The target is an ABM domain-containing protein from Chloroflexota, and the sequence shown may be one domain of it. The binder is a nanobody (VHH) of 115 residues. Both chains are numbered sequentially from their first residue.

Target sequence: MAIRLIVHLQALPGKQEEMVDAYRKRVKEVRSEPGCIDFRAFQDIENPDQIVLIEGWESQESLTVHGSVPKDPSATDPQSLRTAVGHERYEYE

Starting binder, the first parent sequence: QVQLQESGGGLVQAGGSLRLSCAASGSTIPIGEMTWYRQAPGKQREWVATMGSNGKTNYASSVEGRFTLSRDNAKNTVYLQMNSLKPEDTAVYYCNLWKDYRLYWGQGTQVTVSS

This is the structural model for those sequences.
Amino acid sequence: MAIRLIVHLQALPGKQEEMVDAYRKRVKEVRSEPGCIDFRAFQDIENPDQIVLIEGWESQESLTVHGSVPKDPSATDPQSLRTAVGHERYEYE
Amino acid sequence: QVQLQESGGGLVQAGGSLRLSCAASGSTIPIGEMTWYRQAPGKQREWVATMGSNGKTNYASSVEGRFTLSRDNAKNTVYLQMNSLKPEDTAVYYCNLWKDYRLYWGQGTQVTVSS
Repeated sequence: MAIRLIVHLQALPGKQEEMVDAYRKRVKEVRSEPGCIDFRAFQDIENPDQIVLIEGWESQESLTVHGSVPKDPSATDPQSLRTAVGHERYEYE
Repeated sequence: QVQLQESGGGLVQAGGSLRLSCAASGSTIPIGEMTWYRQAPGKQREWVATMGSNGKTNYASSVEGRFTLSRDNAKNTVYLQMNSLKPEDTAVYYCNLWKDYRLYWGQGTQVTVSS
């Protein structure tokens, strides 16, 4: 059972550019993880302090492993720059 | 199984205050990401405020400065303090929890602000 995630993110006040820069790097890192089908980030045209992540995972196991990957202490954690404003999850064959 | 229950809604005059609660029960601690939404009749559900798992808070521009999130980890509860309420804040307010890549919803609590 593959998993589609759509995650809507809002930058913290004043953190728009830093958030976008962090995700340019982050999407490349995640795409190399086992079981990642795709991982893309899109900036909202009307609200540029928002981005949407569209993620594809081969299984819940691959997604669980992704959640346990240690964070790089030398890089800015993208979660320090934003909060989610929405999540969507879909399971498919 | 995680369950969420909103409470604290009601009828209040414009300029008044309400405090909403979202209580989580089950094995989940409110360490995950807790979000408030609202939906007025005939409108799309809109984001109101989020408390990230790291404790950072963020607010929609329509409520910033009037609404404040807080949490009590011992009670597995997130609070939304709503001050300076306006008739346009009238809606059903929903909380959700995003934890371990799963989404849990409450059933909603009605807030009605009369002029």

Every structure and every outcome described here is computed; nothing has been measured in a laboratory.

The site centers on one target strand, T83 to R89, and the nearby helix residues L63, H66 and G67. In the starting pose, binder framework residues Y37 and W47 rest against target V85, and Y37 also hydrogen-bonds to its backbone. In CDR2, T50 bonds to the backbone of A84 and N58 meets T83. E33 in CDR1 and W98 and L103 in CDR3 gather around H87. Further along CDR3, Y101 covers the helix residues, while R102 lies near R89 and E91. Each candidate below changes the parent sequence of its moment.

Candidate 1: E33->A + T35->S + Y101->H

Problem: E33 hydrogen-bonds to target H87. T35, also in CDR1, has no steady contact. Y101 packs on L63, H66 and G67, and its backbone bonds to R89. What happens when an acid becomes a methyl group, a threonine shrinks, and a phenol becomes an imidazole?

Solution: The candidate is predicted to bind far more weakly, so the parent sequence stays. The model finds no reliable placement for it, leaving no new contacts to read. Losing the acid beside H87 and the large aromatic ring on the helix may both hurt, but the mutations are not separated.

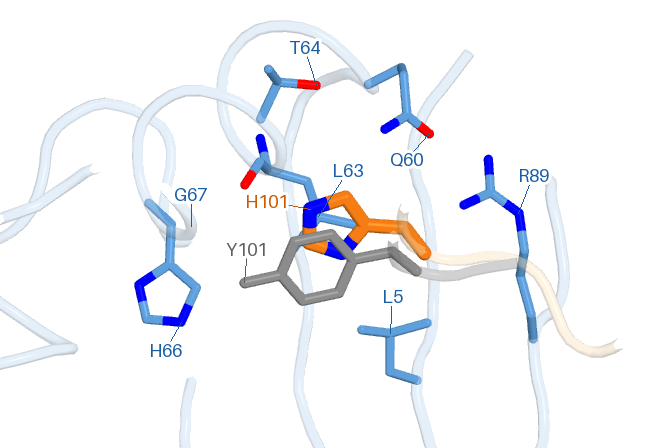
Close-up of Y101->H, with the old side chain gray, the new one orange and target residues L5, Q60, L63, T64, H66, G67 and R89 blue, the variant laid onto the parent's pose. These views use one predicted model apiece and draw its polar contacts as dashes; the text counts only contacts that most of the models share.

Candidate 2: N54->V + K56->R + R102->G

Problem: N54 and K56 are in CDR2; N54 has no steady contact, and K56 only grazes target L12 and S80. R102 in CDR3 forms a salt bridge with E91 but also sits near the like charge of R89. Can the binder do without this arginine while CDR2 changes too?

Solution: By the model, this candidate is much less likely to bind, and the parent sequence is kept. No trustworthy pose emerges. Glycine has no side chain to replace the salt bridge, a possible cause, though the CDR2 mutations may contribute.

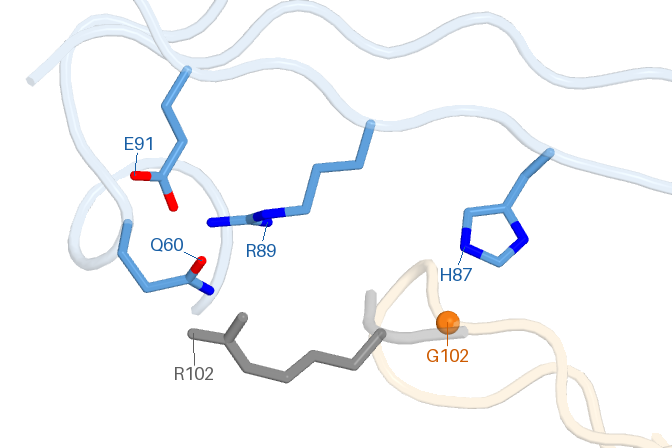
Close-up of R102->G near target residues Q60, H87, R89 and E91.

Candidate 3: E33->Q + N54->L

Problem: E33 hydrogen-bonds to target H87, and N54 touches nothing steadily. Glutamine is nearly the same size as glutamate and still polar, but carries no charge. Leucine makes position 54 greasy. Is polarity at 33 enough?

Solution: The pair is computed to be strongly unfavorable, and the parent sequence is unchanged. Again the pose cannot be trusted. The result would fit a need for negative charge at 33, but N54->L came along and could share the blame.

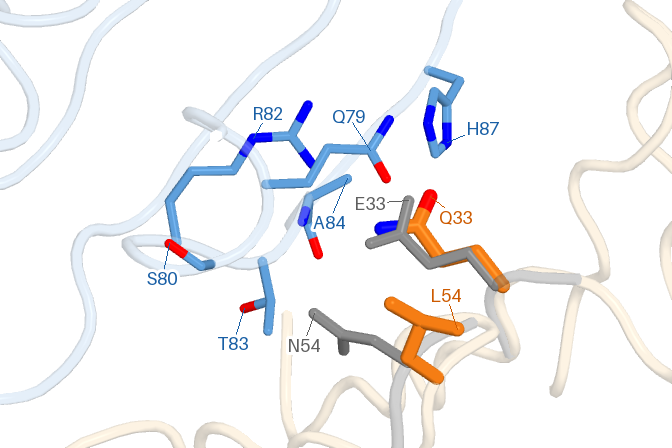
Close-up of E33->Q and N54->L near target residues Q79, S80, R82, T83, A84 and H87, with the variant laid onto the parent's pose.

Candidate 4: T50->L + W98->Y

Problem: T50 in CDR2 hydrogen-bonds through its side chain to the backbone of target A84. W98 in CDR3 both packs on H87 and hydrogen-bonds to it. Leucine offers more grease but no hydroxyl; tyrosine is a smaller aromatic. Do these trades pay?

Solution: Predicted affinity falls steeply, and the parent sequence remains. The model offers no dependable interface. Leucine cannot make the hydrogen bond that T50 makes, which is a likely part of the loss; the share due to W98->Y is unknown.

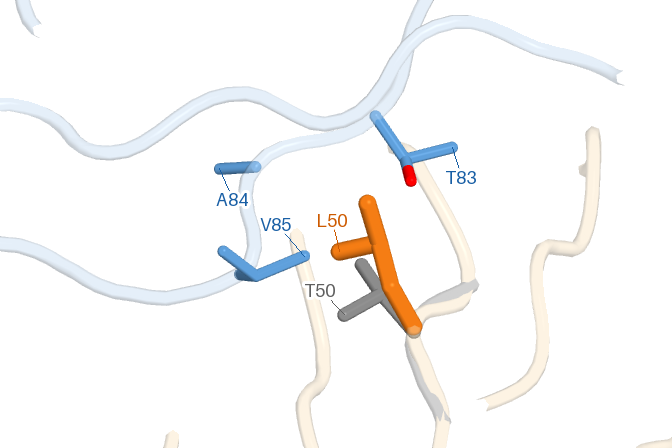
Close-up of T50->L near target residues T83, A84 and V85, with the variant laid onto the parent's pose.

Candidate 5: S53->L

Problem: S53 lies in CDR2 and has no steady contact with the target. Can a larger, hydrophobic side chain find something to touch from here?

Solution: The mutation is predicted to be neutral, and the parent sequence does not change. L53 comes only within grazing distance of target Q79. So slight a contact, with a polar partner, probably adds little.

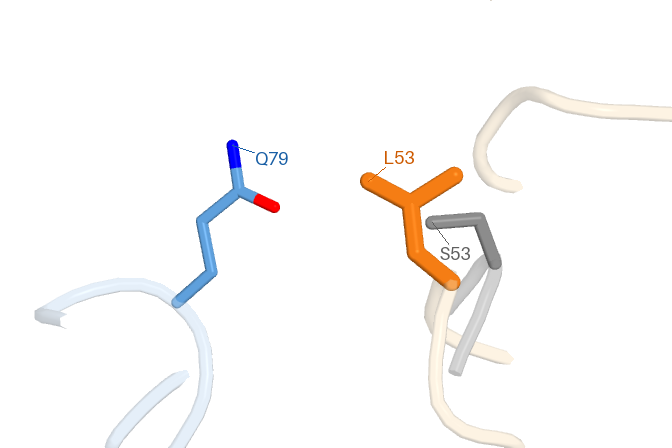
Close-up of S53->L near target residue Q79.

Candidate 6: E33->L

Problem: E33 appears again, this time alone. Its recorded contact is the hydrogen bond to target H87. Leucine is of broadly similar size but has neither charge nor hydrogen-bonding groups. Is the side chain's bulk what matters?

Solution: The mutation is predicted to be strongly deleterious, and the parent sequence stands. No confident placement is found. With nothing else altered, the loss belongs to position 33, and it suggests that the acid's polar character matters more than its bulk.

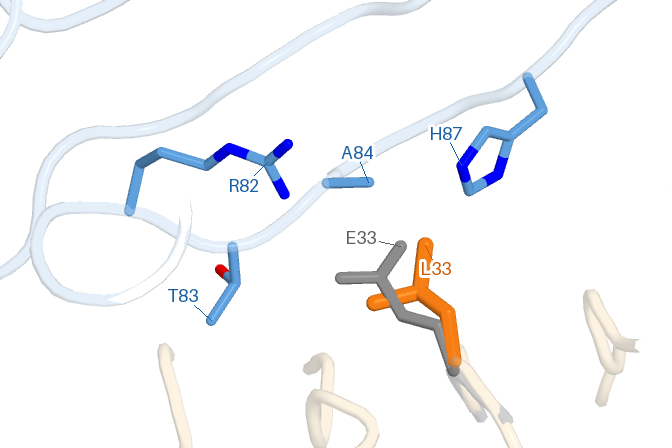
Close-up of E33->L near target residues R82, T83, A84 and H87, with the variant laid onto the parent's pose.

Candidate 7: T57->I + R102->H + L103->N

Problem: T57 in CDR2 has no steady contact. R102 pairs with target E91 but crowds R89, and L103 packs on H87. What follows if the arginine becomes histidine and the leucine becomes a polar asparagine?

Solution: The candidate is predicted to bind more tightly, and all three mutations enter the parent sequence. H102 now packs on R89, and N103 hydrogen-bonds to the backbone of H87. W98 gains packing on R89, while Y101 loses its packing on G67. Easing the like-charge clash may help, but the three effects cannot be told apart.

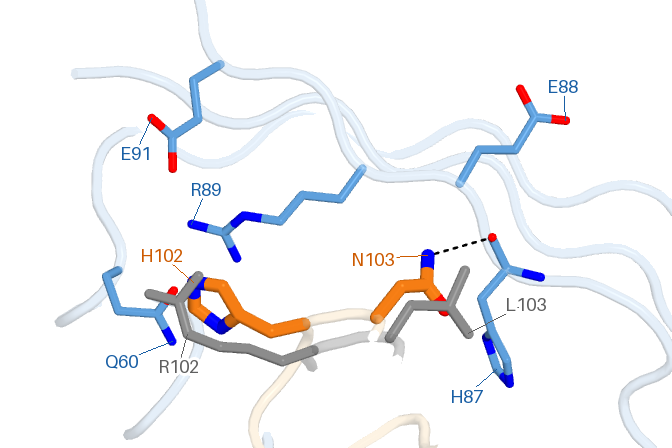
Close-up of R102->H and L103->N near target residues Q60, H87, E88, R89 and E91.

Candidate 8: N58->S + W98->H + Y101->V

Problem: N58 hydrogen-bonds to and packs on target T83. W98 packs on H87 and R89. Y101 packs on L5 and L63, its side chain bonds to the backbone of G67, and its own backbone bonds to R89. Can three smaller side chains hold the same ground?

Solution: It is much less likely to bind, by the model, and the parent sequence is retained. No pose is firm enough to interpret. Less aromatic surface in CDR3 is a plausible reason, though no single mutation can be singled out.

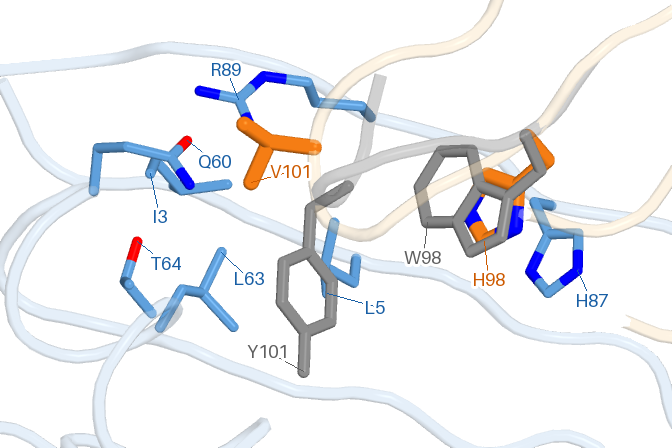
Close-up of Y101->V and W98->H near target residues I3, L5, Q60, L63, T64, H87 and R89, with the variant laid onto the parent's pose.

Candidate 9: S53->L

Problem: The mutation from candidate 5 returns in a parent sequence that now carries I57, H102 and N103. S53 still has no steady contact. Does the new background alter the answer?

Solution: This time it is computed to be favorable, and L53 joins the parent sequence. Yet L53 gains no steady contact, and W98 loses its packing on R89. The contacts do not explain the improvement.

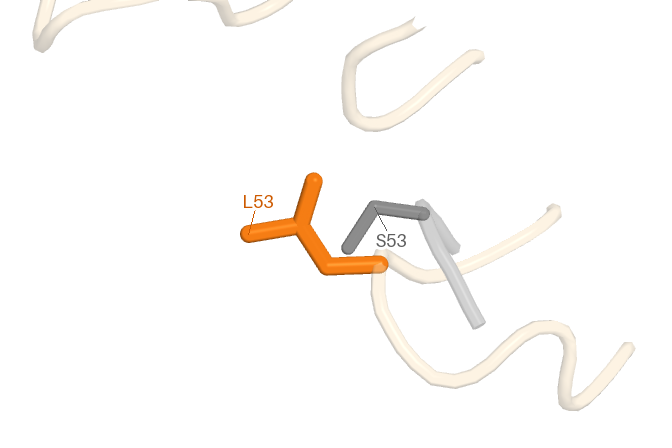
Close-up of S53->L, with no target residue close enough to be drawn.

Candidate 10: N58->F + D100->E

Problem: N58 packs on target T83. D100 in CDR3 bonds to Q60 through its backbone, not its side chain. Does a large aromatic at 58 make better use of the threonine, with a slightly longer acid at 100?

Solution: Predicted affinity drops sharply, and the parent sequence is kept. The model commits to no pose. Phenylalanine may simply be too bulky beside T83, but D100->E was not tested separately.

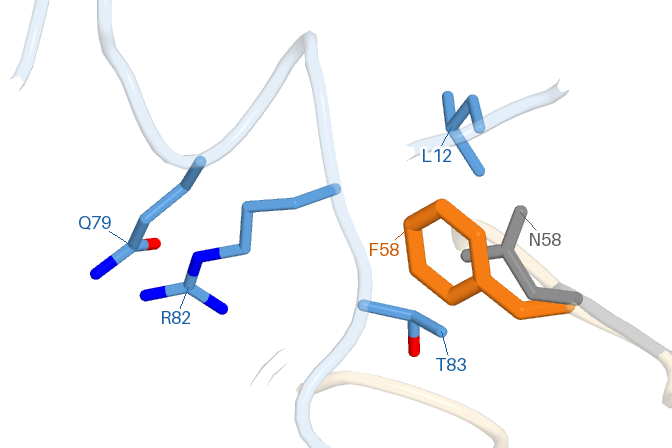
Close-up of N58->F near target residues L12, Q79, R82 and T83, with the variant laid onto the parent's pose.

Candidate 11: Y101->L

Problem: Y101 packs on target L5, L63 and G67, its side chain hydrogen-bonds to the backbone of G67, and its backbone bonds to R89. Leucine is hydrophobic too. Is grease alone enough here?

Solution: The mutation is predicted to be strongly deleterious, leaving the parent sequence as it was. No reliable interface is modelled. Because it is the only change, the loss is tied to Y101; leucine lacks both the aromatic ring and the hydroxyl.

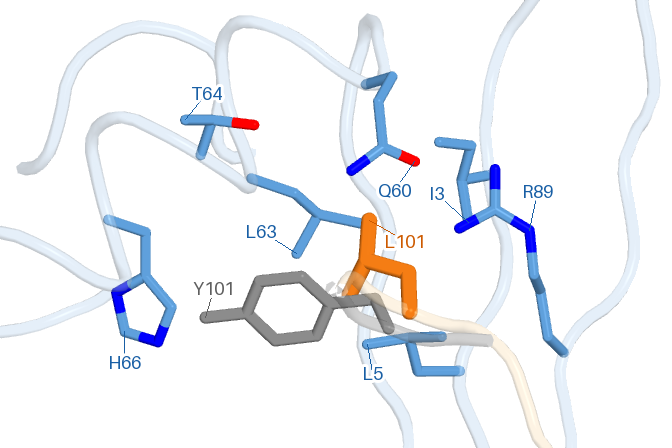
Close-up of Y101->L near target residues I3, L5, Q60, L63, T64, H66 and R89, with the variant laid onto the parent's pose.

Candidate 12: N54->S

Problem: N54 in CDR2 makes no steady contact. Serine is smaller but still polar. Does the exchange register at all?

Solution: It makes next to no difference to predicted affinity, and N54 stays in the parent sequence. S54 has no steady contact either, which fits the flat result.

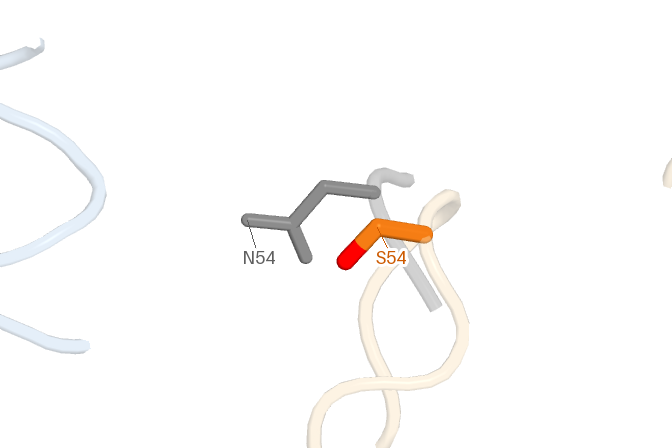
Close-up of N54->S, with no target residue close enough to be drawn.

Candidate 13: D100->S + Y101->F

Problem: D100 bonds to target Q60 through its backbone. Y101 packs on L5, L63 and G67, with a side-chain bond to the backbone of G67 and a backbone bond to R89. Phenylalanine keeps the ring and drops only the hydroxyl. Does the ring suffice?

Solution: The pair is predicted to bind far more weakly, and the parent sequence holds. No pose can be relied on. The missing hydroxyl may matter, since phenylalanine cannot make the bond to G67, but D100->S clouds the reading.

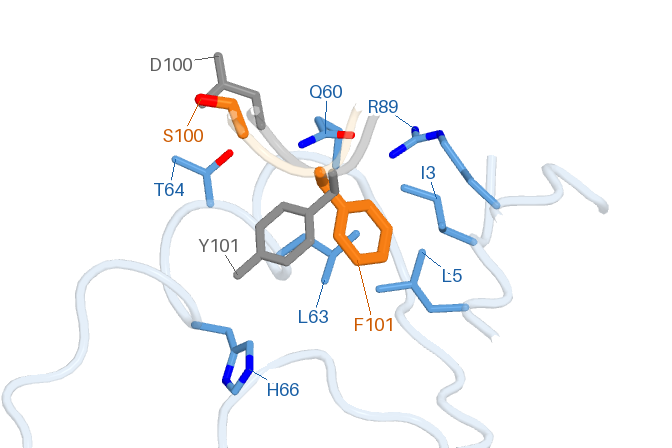
Close-up of Y101->F and D100->S near target residues I3, L5, Q60, L63, T64, H66 and R89, with the variant laid onto the parent's pose.

Candidate 14: T28->V + G52->R

Problem: T28 in CDR1 and G52 in CDR2 both lack steady contacts. Arginine would bring reach and positive charge to a spot near target R82, itself positive. Does reach outweigh repulsion?

Solution: The candidate is computed to be favorable, and both mutations are carried forward. R52 hydrogen-bonds to the backbone of Q79 and R82, although its charge lies close to that of R82. V28 still touches nothing steadily. The new hydrogen bonds probably help, but the pair was tested only together.

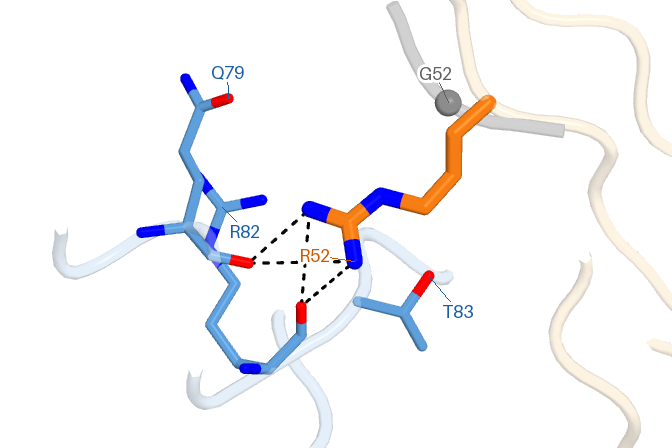
Close-up of G52->R near target residues Q79, R82 and T83.

Candidate 15: N103->R

Problem: N103 in CDR3 hydrogen-bonds through its side chain to the backbone of target H87. Arginine can also hydrogen-bond, but is longer and charged. Can it take over?

Solution: Predicted affinity falls by a large margin, and the parent sequence keeps N103. The interface is no longer modelled with confidence. As a lone mutation, it places the loss at position 103, where arginine's size or charge is perhaps poorly tolerated.

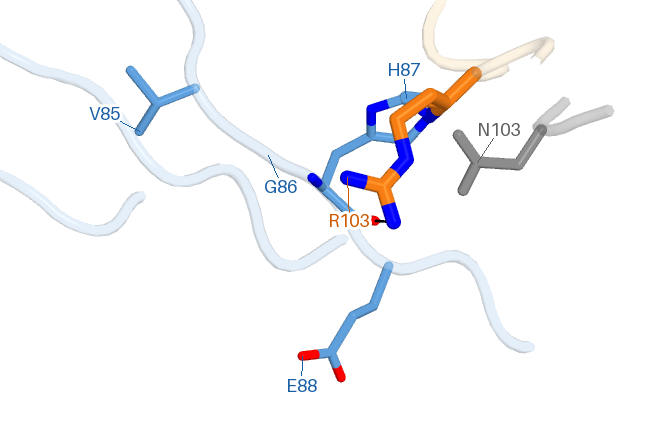
Close-up of N103->R near target residues V85, G86, H87 and E88.

Candidate 16: R52->N + N54->S + N58->G

Problem: R52 bonds to the backbone of target Q79 and R82 but sits near R82's like charge. N54 has no steady contact. N58 hydrogen-bonds to and packs on T83. What becomes of this CDR2 patch when all three side chains shrink?

Solution: The trio is predicted to be beneficial and becomes part of the parent sequence. N52 keeps the backbone bonds, adds one to the side chain of Q79, and packs on Q79 and T83. S54 packs on Q79, while G58 makes only marginal contact with L12 and T83. E33 gains a hydrogen bond to Q79 and a salt bridge with R82; W47 trades packing on T83 for Q10. Removing the like charge near R82 may contribute, though credit cannot be divided.

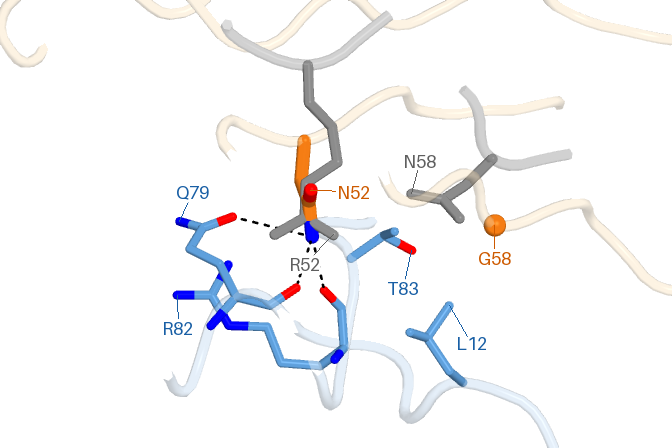
Close-up of R52->N and N58->G near target residues L12, Q79, R82 and T83.

Candidate 17: N52->T + G58->N + H102->E

Problem: N52 bonds to the backbone of target Q79 and R82 and to the side chain of Q79, and packs on Q79 and T83. G58 scarcely meets L12 and T83. H102 packs on R89. Do a shorter polar side chain, a restored asparagine and an acid facing arginine improve matters?

Solution: The candidate is predicted to bind far more weakly, and the parent sequence is not replaced. T52 has no steady contact. N58 regains its hydrogen bond and packing on T83, and E102 still packs on R89. E33 and the backbone of L53 each lose a hydrogen bond to Q79. Loss of the polar network around Q79 is the likeliest reason, but three mutations moved at once.

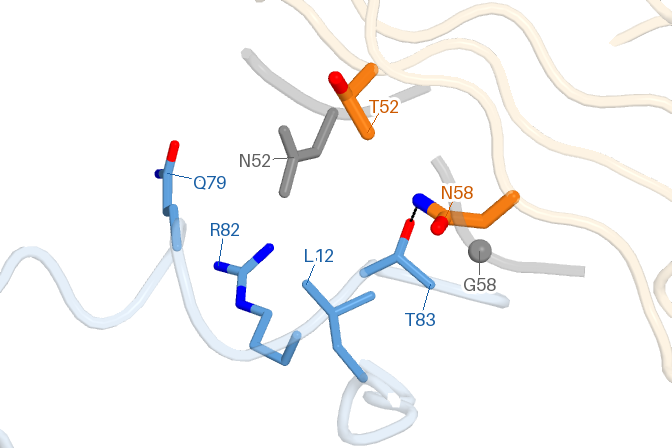
Close-up of N52->T and G58->N near target residues L12, Q79, R82 and T83.

The best design overall is therefore the parent sequence left by candidate 16. It differs from the start by T28->V, G52->N, S53->L, N54->S, T57->I, N58->G, R102->H and L103->N, and is predicted to bind far more tightly than the start.

Final binder: QVQLQESGGGLVQAGGSLRLSCAASGSVIPIGEMTWYRQAPGKQREWVATMNLSGKIGYASSVEGRFTLSRDNAKNTVYLQMNSLKPEDTAVYYCNLWKDYHNYWGQGTQVTVSS

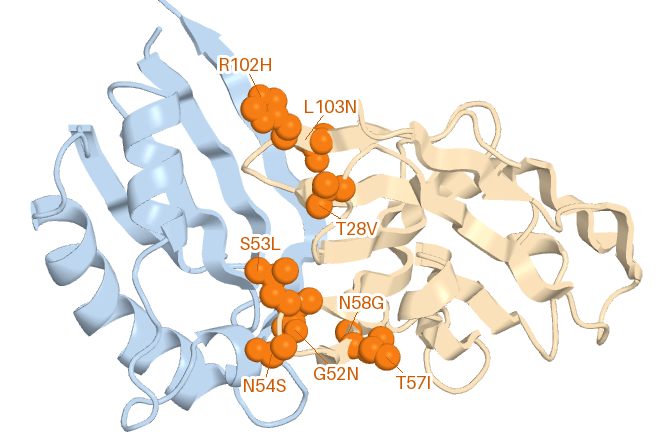
The whole final complex, with the target pale blue, the binder pale orange and the side chains that differ from the start shown as orange spheres.

What this target wants from a binder, as far as the predictions go, is a polar grip along its strand and an aromatic anchor on its helix.

At 33 they favor an acid: in the final model E33 reaches Q79, R82 and H87, and alanine, glutamine and leucine all fare badly, leucine on its own. At 101 they favor tyrosine, which joins L5, L63 and G67; leucine alone fails, and histidine, valine and phenylalanine fail in company. Tryptophan at 98 and threonine at 50 look worth keeping, though their replacements were never tested alone.

Position 103 suits a small polar side chain that can bond to the backbone of H87, and arginine does not replace it. At 52, asparagine serves Q79 and R82 without adding positive charge. Glycine at 58 appears only in a favorable group, so its own value is uncertain, as is that of histidine at 102. Leucine at 53 depends on background: neutral early, favorable later.

The predictions advise against giving up the acid at 33 or the tyrosine at 101, and against a long charged side chain at 103. They also suggest caution with bulk at 58 and with positive charge near R82 and R89, where the evidence comes only from combined mutations.